Mutating a nanobody against a Bacillaceae NUDIX protein

The target was a NUDIX domain-containing protein from Bacillaceae, possibly one domain of it: MKERSILQNPLVIQKSIHSPTANARCIPLADFIFKKRFGIEKNEGYKTNKRLAVRGILFQEGKILMVKSNLGDYKLPGGGVDDGEEDKEALIREIQEETGFRNCQVRQFAGEIVESHLDIYDPEATFEMTSRYYFCEWWGEKGGQQLDPYEEDQDFTPVWISVEKALAQNGKILGQTKKNTWIERENYVLDQLLNNVQTS

The starting binder was a nanobody, numbered sequentially here rather than by an antibody scheme: QVQLQESGGGLVQPGGSLRLSCAASGSLSDLFSMGWYRQTPGNQRELVATINFVDDTEYADSLKGRFTISRENAENTVYLQMNSLKPEDTAIYYCKYSPAGPGDRIISYWGQGTQVTVSS

Structure prediction before any mutation:
Amino acid sequence: MKERSILQNPLVIQKSIHSPTANARCIPLADFIFKKRFGIEKNEGYKTNKRLAVRGILFQEGKILMVKSNLGDYKLPGGGVDDGEEDKEALIREIQEETGFRNCQVRQFAGEIVESHLDIYDPEATFEMTSRYYFCEWWGEKGGQQLDPYEEDQDFTPVWISVEKALAQNGKILGQTKKNTWIERENYVLDQLLNNVQTS
Amino acid sequence: QVQLQESGGGLVQPGGSLRLSCAASGSLSDLFSMGWYRQTPGNQRELVATINFVDDTEYADSLKGRFTISRENAENTVYLQMNSLKPEDTAIYYCKYSPAGPGDRIISYWGQGTQVTVSS
């Protein structure tokens, strides 16, 4: 049973944009919305294979919940929306599966990112993923993960980490290789949070 | 297709040292990690050490300070230096190559394993 106290997460409430610190911008949670497109390839004449995903932004005690893979990158927990699922349903399910945190509360929409590239499974198609991000809250018990075979193979591990540390680690990975759309996408989100939510 | 060639195992006395190597060849990814895992009879494979393509390392807590993972960039080879070996380190040691990329069909490759035996 959820209690009203779960709505008192101090990192997501009411930071004023009138903050006197030069390095922080605080905006009301209801007004924090980002939108971005990453386009890697345009191949005219190709069909587009589309996927919808949802991802959760969950803060507690100055840290954000992320999933670390064996590559060392950090991702926000989330995944594909199944046929017939609402975004909220899918996000609650994905957070439980990837992190074991049960009964998360999905709150305000935070933003949307669309990314596209050549489809690795369909050589004459473009792949387009729309990721919708939501602020979430959680107050309850943690269960076990329910990872799929890929997630198990990549050692997906839930962690609480500062936005600054996650951004820096992802940046290290990006700086040593060609751009990787999923890591670049998540770093855009982390940067938006850092600049518009008082976490620095 | 990725192939892994492991070497360096064998029999050693307590307190001794061994150096394992694992050379990766084939269609290698720019984004990857490599690592060593070990397995004793009746147990699951457990992490020993990993290193990724930007040389971040991780170690099982109990092995930190005794084991060192390193990598030879030009040869796509990782090494595990094992010092101060104990009978408890006796196991089959497996190399793992973990490419990363979009999609849920990219899986890791495992070596055949090399036996390390620390005599009692």

The site ran from the target's Asn70–Leu71 loop to a helix bearing Gln169, Lys172 and Ile173, and included Tyr121, Asp153 and Trp182. All structures and binding effects below are computed estimates that would need experimental confirmation. Each design was made from the best binder so far, called the template.

1. With Asn52 to Val, Phe53 to Leu and Pro102 to Thr, affinity probably stayed level with the template's. Val52 traded a hydrogen bond to the target's Leu71 backbone for packing against that residue. As the pose shifted, Leu53 left the target's Leu71, Ile173 and Gln176 for Lys172, and Thr102 left Trp182 for Lys179. The starting template was kept.

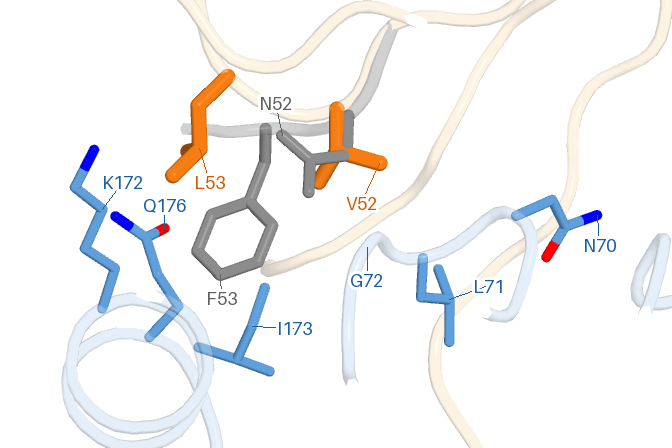
Phe53 to Leu and Asn52 to Val near target Leu71 and Lys172, with the old binder laid onto the new pose (old side chains gray, new orange, target blue). Only one of the repeated predictions is pictured each time, with dashes for its possible hydrogen bonds; the text goes by what most predictions agree on, which may be fewer bonds.

2. For Leu31 to Tyr with Ile106 to Pro, the predicted verdict was a severely impaired binder. Leu31 had rested against the target's Thr177 and Asn180, while Ile106 only grazed the surface. No reliable pose emerged, so the contacts cannot say whether a bulkier CDR1 or a stiffer CDR3 was responsible.

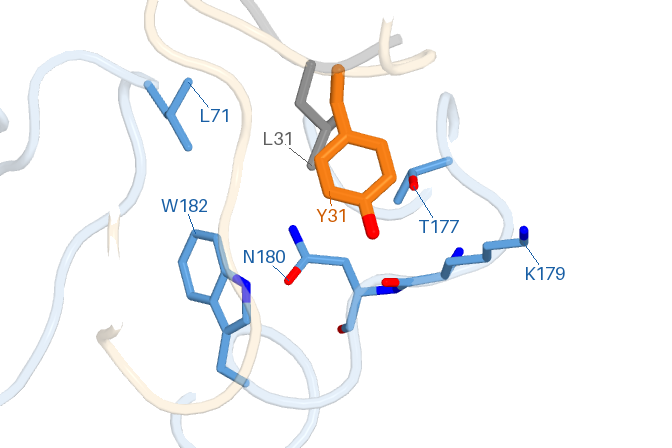
Leu31 to Tyr, with target Thr177, Asn180 and Trp182.

3. In predicted binding, the design with Leu31 to Asn and Phe53 to Val was greatly improved. Asn31 stayed against the target's Thr177, and its amide hydrogen-bonded to Asn180, which leucine could not do. Val53 gave up most of the phenyl ring's packing, while the binder's Asp30 reached Thr177 and the Lys178 backbone. CDR1 may have settled better against this polar loop, though neither mutation can be credited alone. This became the template.

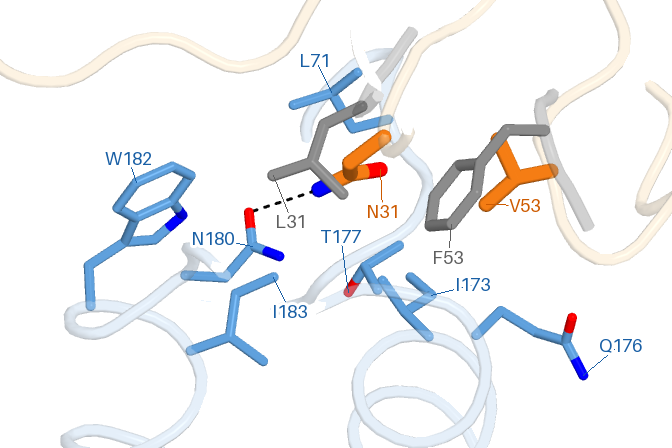
Leu31 to Asn and Phe53 to Val, with target Leu71, Thr177 and Asn180.

4. With Phe32 to Asn, Pro99 to Gln and Arg105 to Lys introduced, computed affinity rose. Positions 32 and 99 only brushed the target's Leu71, before and after, and Lys105 lost the arginine's packing on Tyr121. The binder's Asn31 also lost its hydrogen bond. The gain probably came indirectly, since the binder's Asp104 now formed salt bridges with the target's Arg55 and Lys75 and lay against Trp182. All three mutations entered the template.

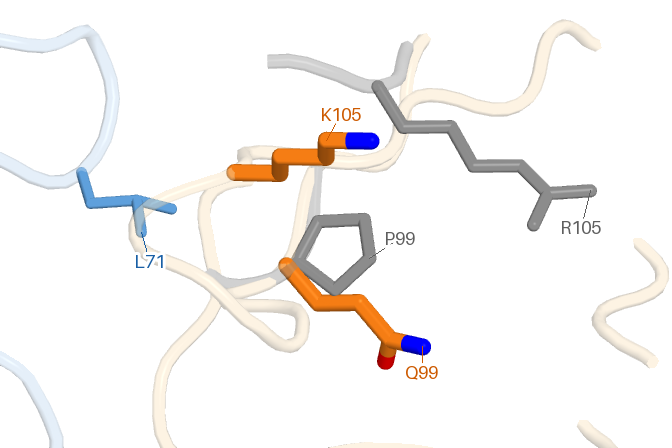
Arg105 to Lys and Pro99 to Gln, with target Leu71 and the old binder laid onto the new pose.

5. The predicted binding call for Asp56 to Thr was a loss. Threonine preserved this CDR2 position's hydrogen bond to the target's Gln169 but, being neutral, could not keep the salt bridge to Lys172. That charge pair probably mattered, although the binder's Asp104 also lost its bridge to Lys75. The template kept Asp56.

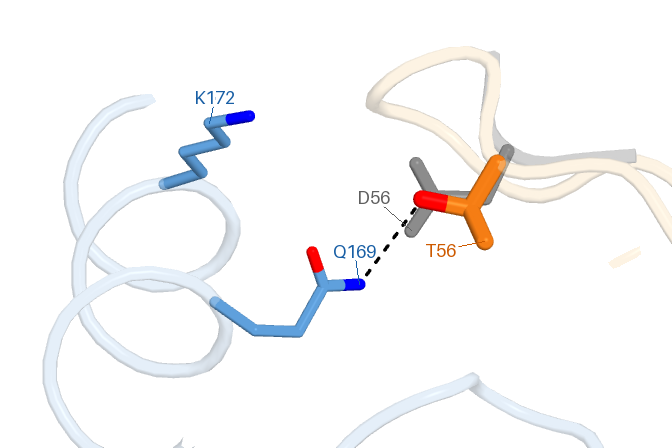
Asp56 to Thr, with target Gln169 and Lys172.

6. One would expect the design with Asn31 to Val and Lys96 to Tyr to bind far more weakly than the template. Asn31 had sat against the target's Thr177, and Lys96 had formed a salt bridge with Asp155, which tyrosine cannot do. Without a dependable pose, the cause remained uncertain.

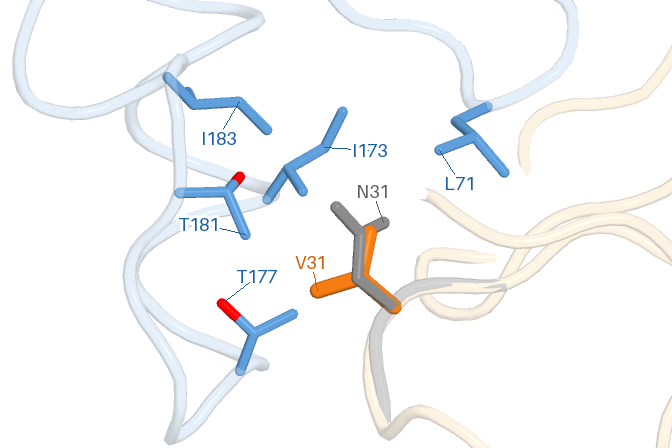
Asn31 to Val laid onto the template's pose, with target Leu71, Ile173 and Thr177.

7. With Asn52, Asp56 and Gly101 each mutated to Gln, affinity probably sank below the template's. The longer Gln52 moved its hydrogen bond from the target's Leu71 backbone to that of Asn70, and Gln101 made only glancing contacts. Gln56, like threonine, held the target's Gln169 but lost the Lys172 salt bridge, again suggesting that the charge mattered.

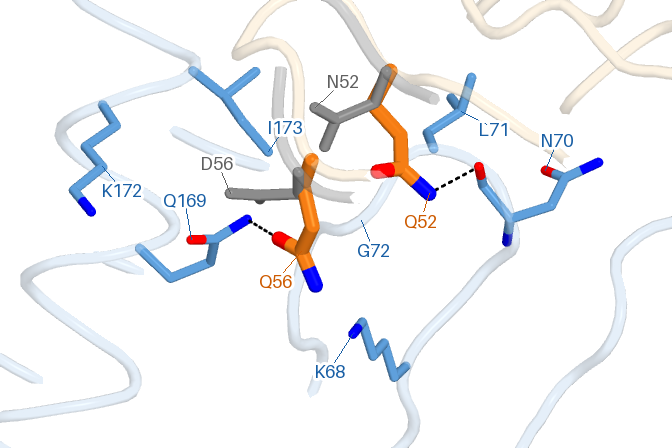
Asn52 to Gln and Asp56 to Gln, with target Asn70, Leu71, Gln169 and Lys172.

8. Asp30 to Asn with Asn31 to Lys was predicted to give a badly impaired binder. Asn30 switched its hydrogen bond from the target's Lys178 backbone to that of Thr177. Lys31 left Thr177 for Leu71 and Ile183 and paired with Asp73. Burying a charge beside those hydrophobic residues may have cost more than the salt bridge returned, but the contacts do not settle it.

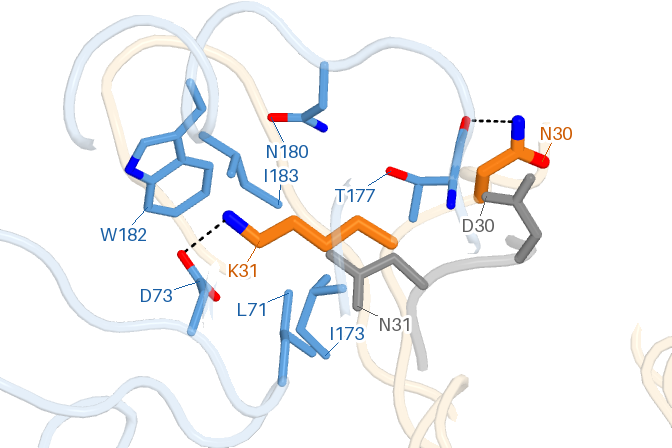
Asn31 to Lys and Asp30 to Asn, with target Leu71, Asp73, Thr177 and Ile183.

9. Modelled binding was impaired by Asn31 to Leu, Gln99 to Pro and Lys105 to Arg, all returns to starting residues. Leu31 lay against the target's Leu71 and Ile173 instead of Thr177, while positions 99 and 105 remained marginal. The pose shifted, breaking the binder's Asp56 salt bridge to Lys172 and Ser98 hydrogen bond to Asn70, which may explain the loss.

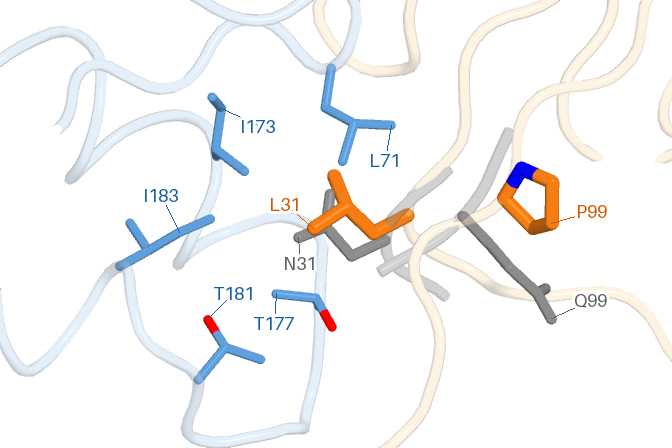
Asn31 to Leu and Gln99 to Pro, with target Leu71, Ile173 and Thr177.

10. With Ser33 to Leu and Ile106 to Leu introduced, predicted affinity fell. Leu33 touched the target's Asn70 but had no hydroxyl to bond to its backbone. Leu106 kept the target's Leu71 but exchanged Trp182 for the polar Asp153 and Gln154, plausibly poorer partners for a hydrocarbon. The binder's Asp56 and Ser98 again lost their polar links to Lys172 and Asn70.

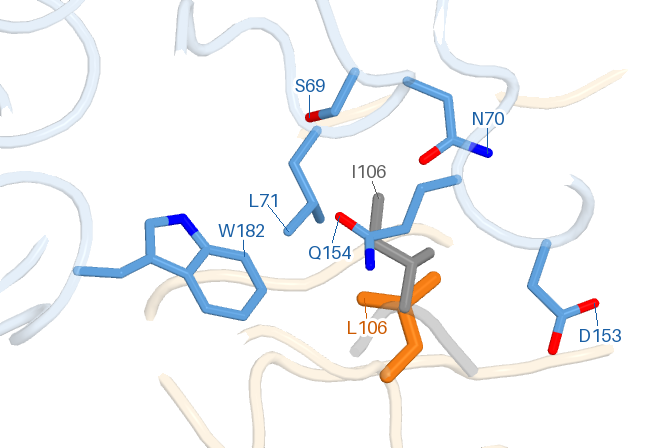
Ile106 to Leu, with target Leu71, Asp153, Gln154 and Trp182.

11. For Val54 to Tyr, the computed call was a large loss. Valine had nestled against Lys172, Ile173 and Gln176 on the target's helix, whereas tyrosine retained only Ile173. The pose moved, and the binder's Asp30 and Asn52 lost their hydrogen bonds to the target backbone. The ring was probably too large for this spot.

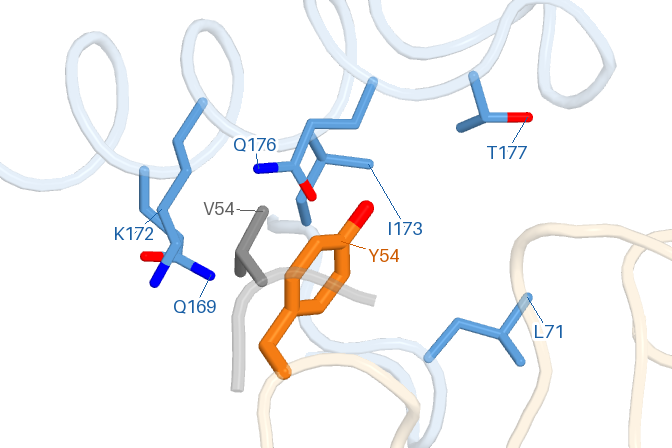
Val54 to Tyr, with target Lys172, Ile173 and Gln176.

12. One would expect the Asp104 to Ser design to bind more weakly than the template. Serine still lay against the target's Trp182, but the salt bridges to Arg55, Lys75 and Arg185 were gone. This basic cluster appeared to need a carboxylate from CDR3.

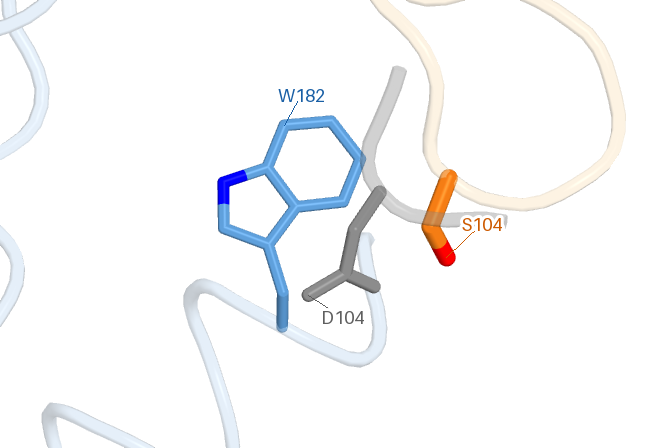
Asp104 to Ser, with target Trp182 and the old binder laid onto the new pose.

13. With Val54 to Ala, Asp56 to Tyr and Ile106 to Leu, affinity probably dropped far below the template's. The smaller Ala54 no longer reached the target's Gln176, and Tyr56 gave up Gln169 and Lys172 for a hydrogen bond to Lys68. Leu106 retained the target's Leu71 and Trp182 this time, so the two CDR2 mutations were the likelier cause.

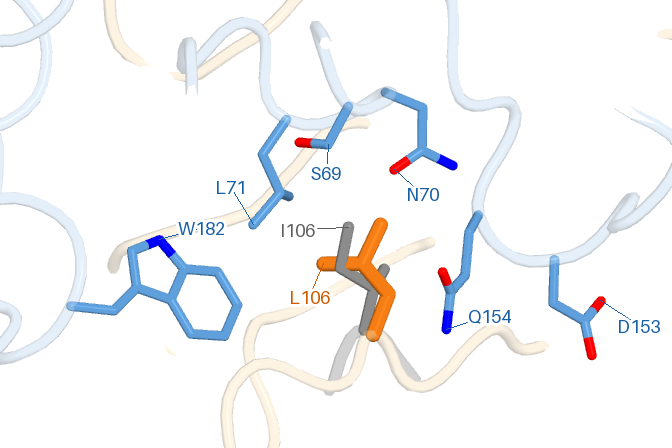
Ile106 to Leu, with target Leu71, Gln154 and Trp182.

14. The predicted verdict on Asp30 to Ile, Asn32 to Asp and Ile106 to Ala was a heavily impaired binder. Isoleucine could not repeat Asp30's hydrogen bond to the target's Lys178 backbone, and alanine offered less surface where Ile106 had met Leu71 and Trp182. Asn32 had made little contact. No trustworthy pose was obtained to test these explanations.

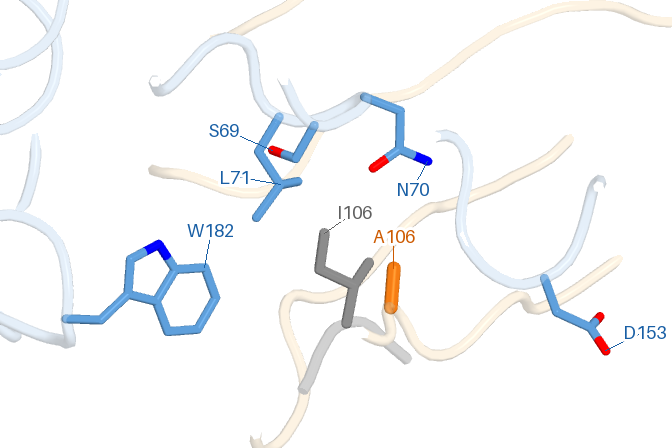
Ile106 to Ala laid onto the template's pose, with target Leu71 and Trp182.

15. In modelled binding, the Ser98 to Thr design was impaired. Threonine leaned on the target's Leu71 and dropped the hydrogen bond to Asn70, perhaps because its added methyl turned the hydroxyl away. The binder's Asp104 also lost its salt bridge to Lys75.

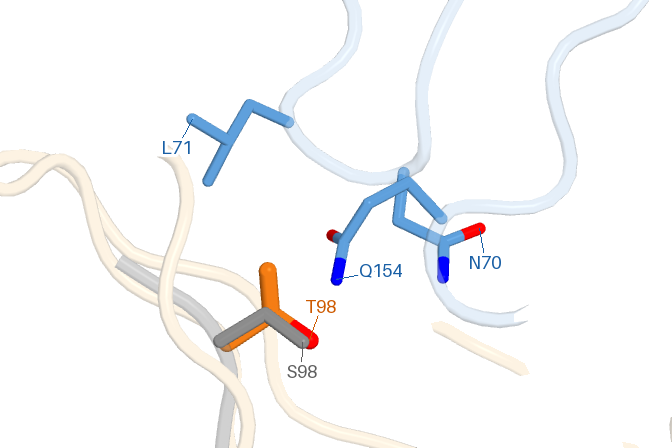
Ser98 to Thr, with target Asn70 and Leu71.

16. With Pro102 to Arg introduced, computed affinity rose. Proline had touched the target's Ile120 and Tyr121. Arginine kept both, extended to Phe127 and formed a salt bridge with Asp119, its long chain and charged tip apparently suiting this mixed patch. The binder's Ile106 also gained the target's Asn70, Asp155 and Phe156. Arg102 was carried forward.

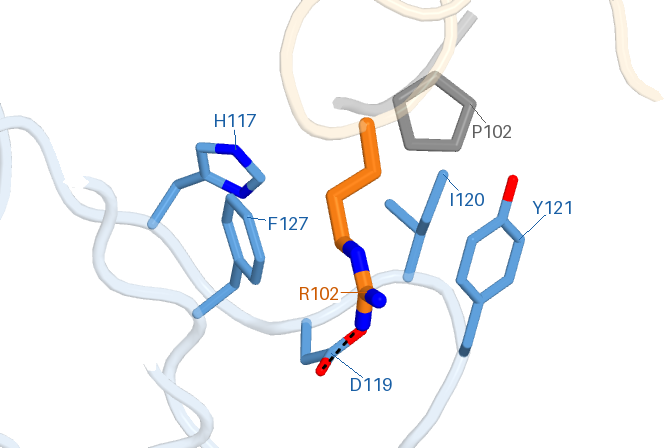
Pro102 to Arg, with target Asp119, Ile120, Tyr121 and Phe127.

Design 16 was the best overall, with a confidently modelled interface and far better predicted binding than the start. It carried Asn31, Asn32, Val53, Gln99, Arg102 and Lys105.

The final sequence was: QVQLQESGGGLVQPGGSLRLSCAASGSLSDNNSMGWYRQTPGNQRELVATINVVDDTEYADSLKGRFTISRENAENTVYLQMNSLKPEDTAIYYCKYSQAGRGDKIISYWGQGTQVTVSS

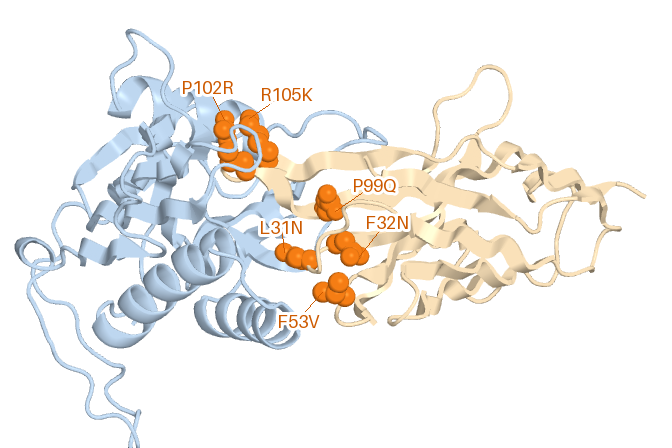
The final complex, with the target pale blue, the binder pale orange and side chains differing from the start as orange spheres.

For this target, the predictions favor matched charges at three binder positions: Asp56 facing Lys172, Asp104 facing the cluster of Arg55, Lys75 and Arg185, and Arg102 facing Asp119. They also favor a compact valine at 54 against the helix, and serine at 98 to hydrogen-bond to the target's Asn70.

On weaker evidence, from combined mutations, they favor small polar residues in the binder: Asp30 and Asn31 by the target's Thr177, and Ser33 and Asn52 against the Asn70–Leu71 backbone. The binder's Ile106, on the target's Leu71 and Trp182, has similar support. The predictions argue against neutralizing binder position 56 or 104, putting a bulky ring at 54, or adding even a methyl at 98.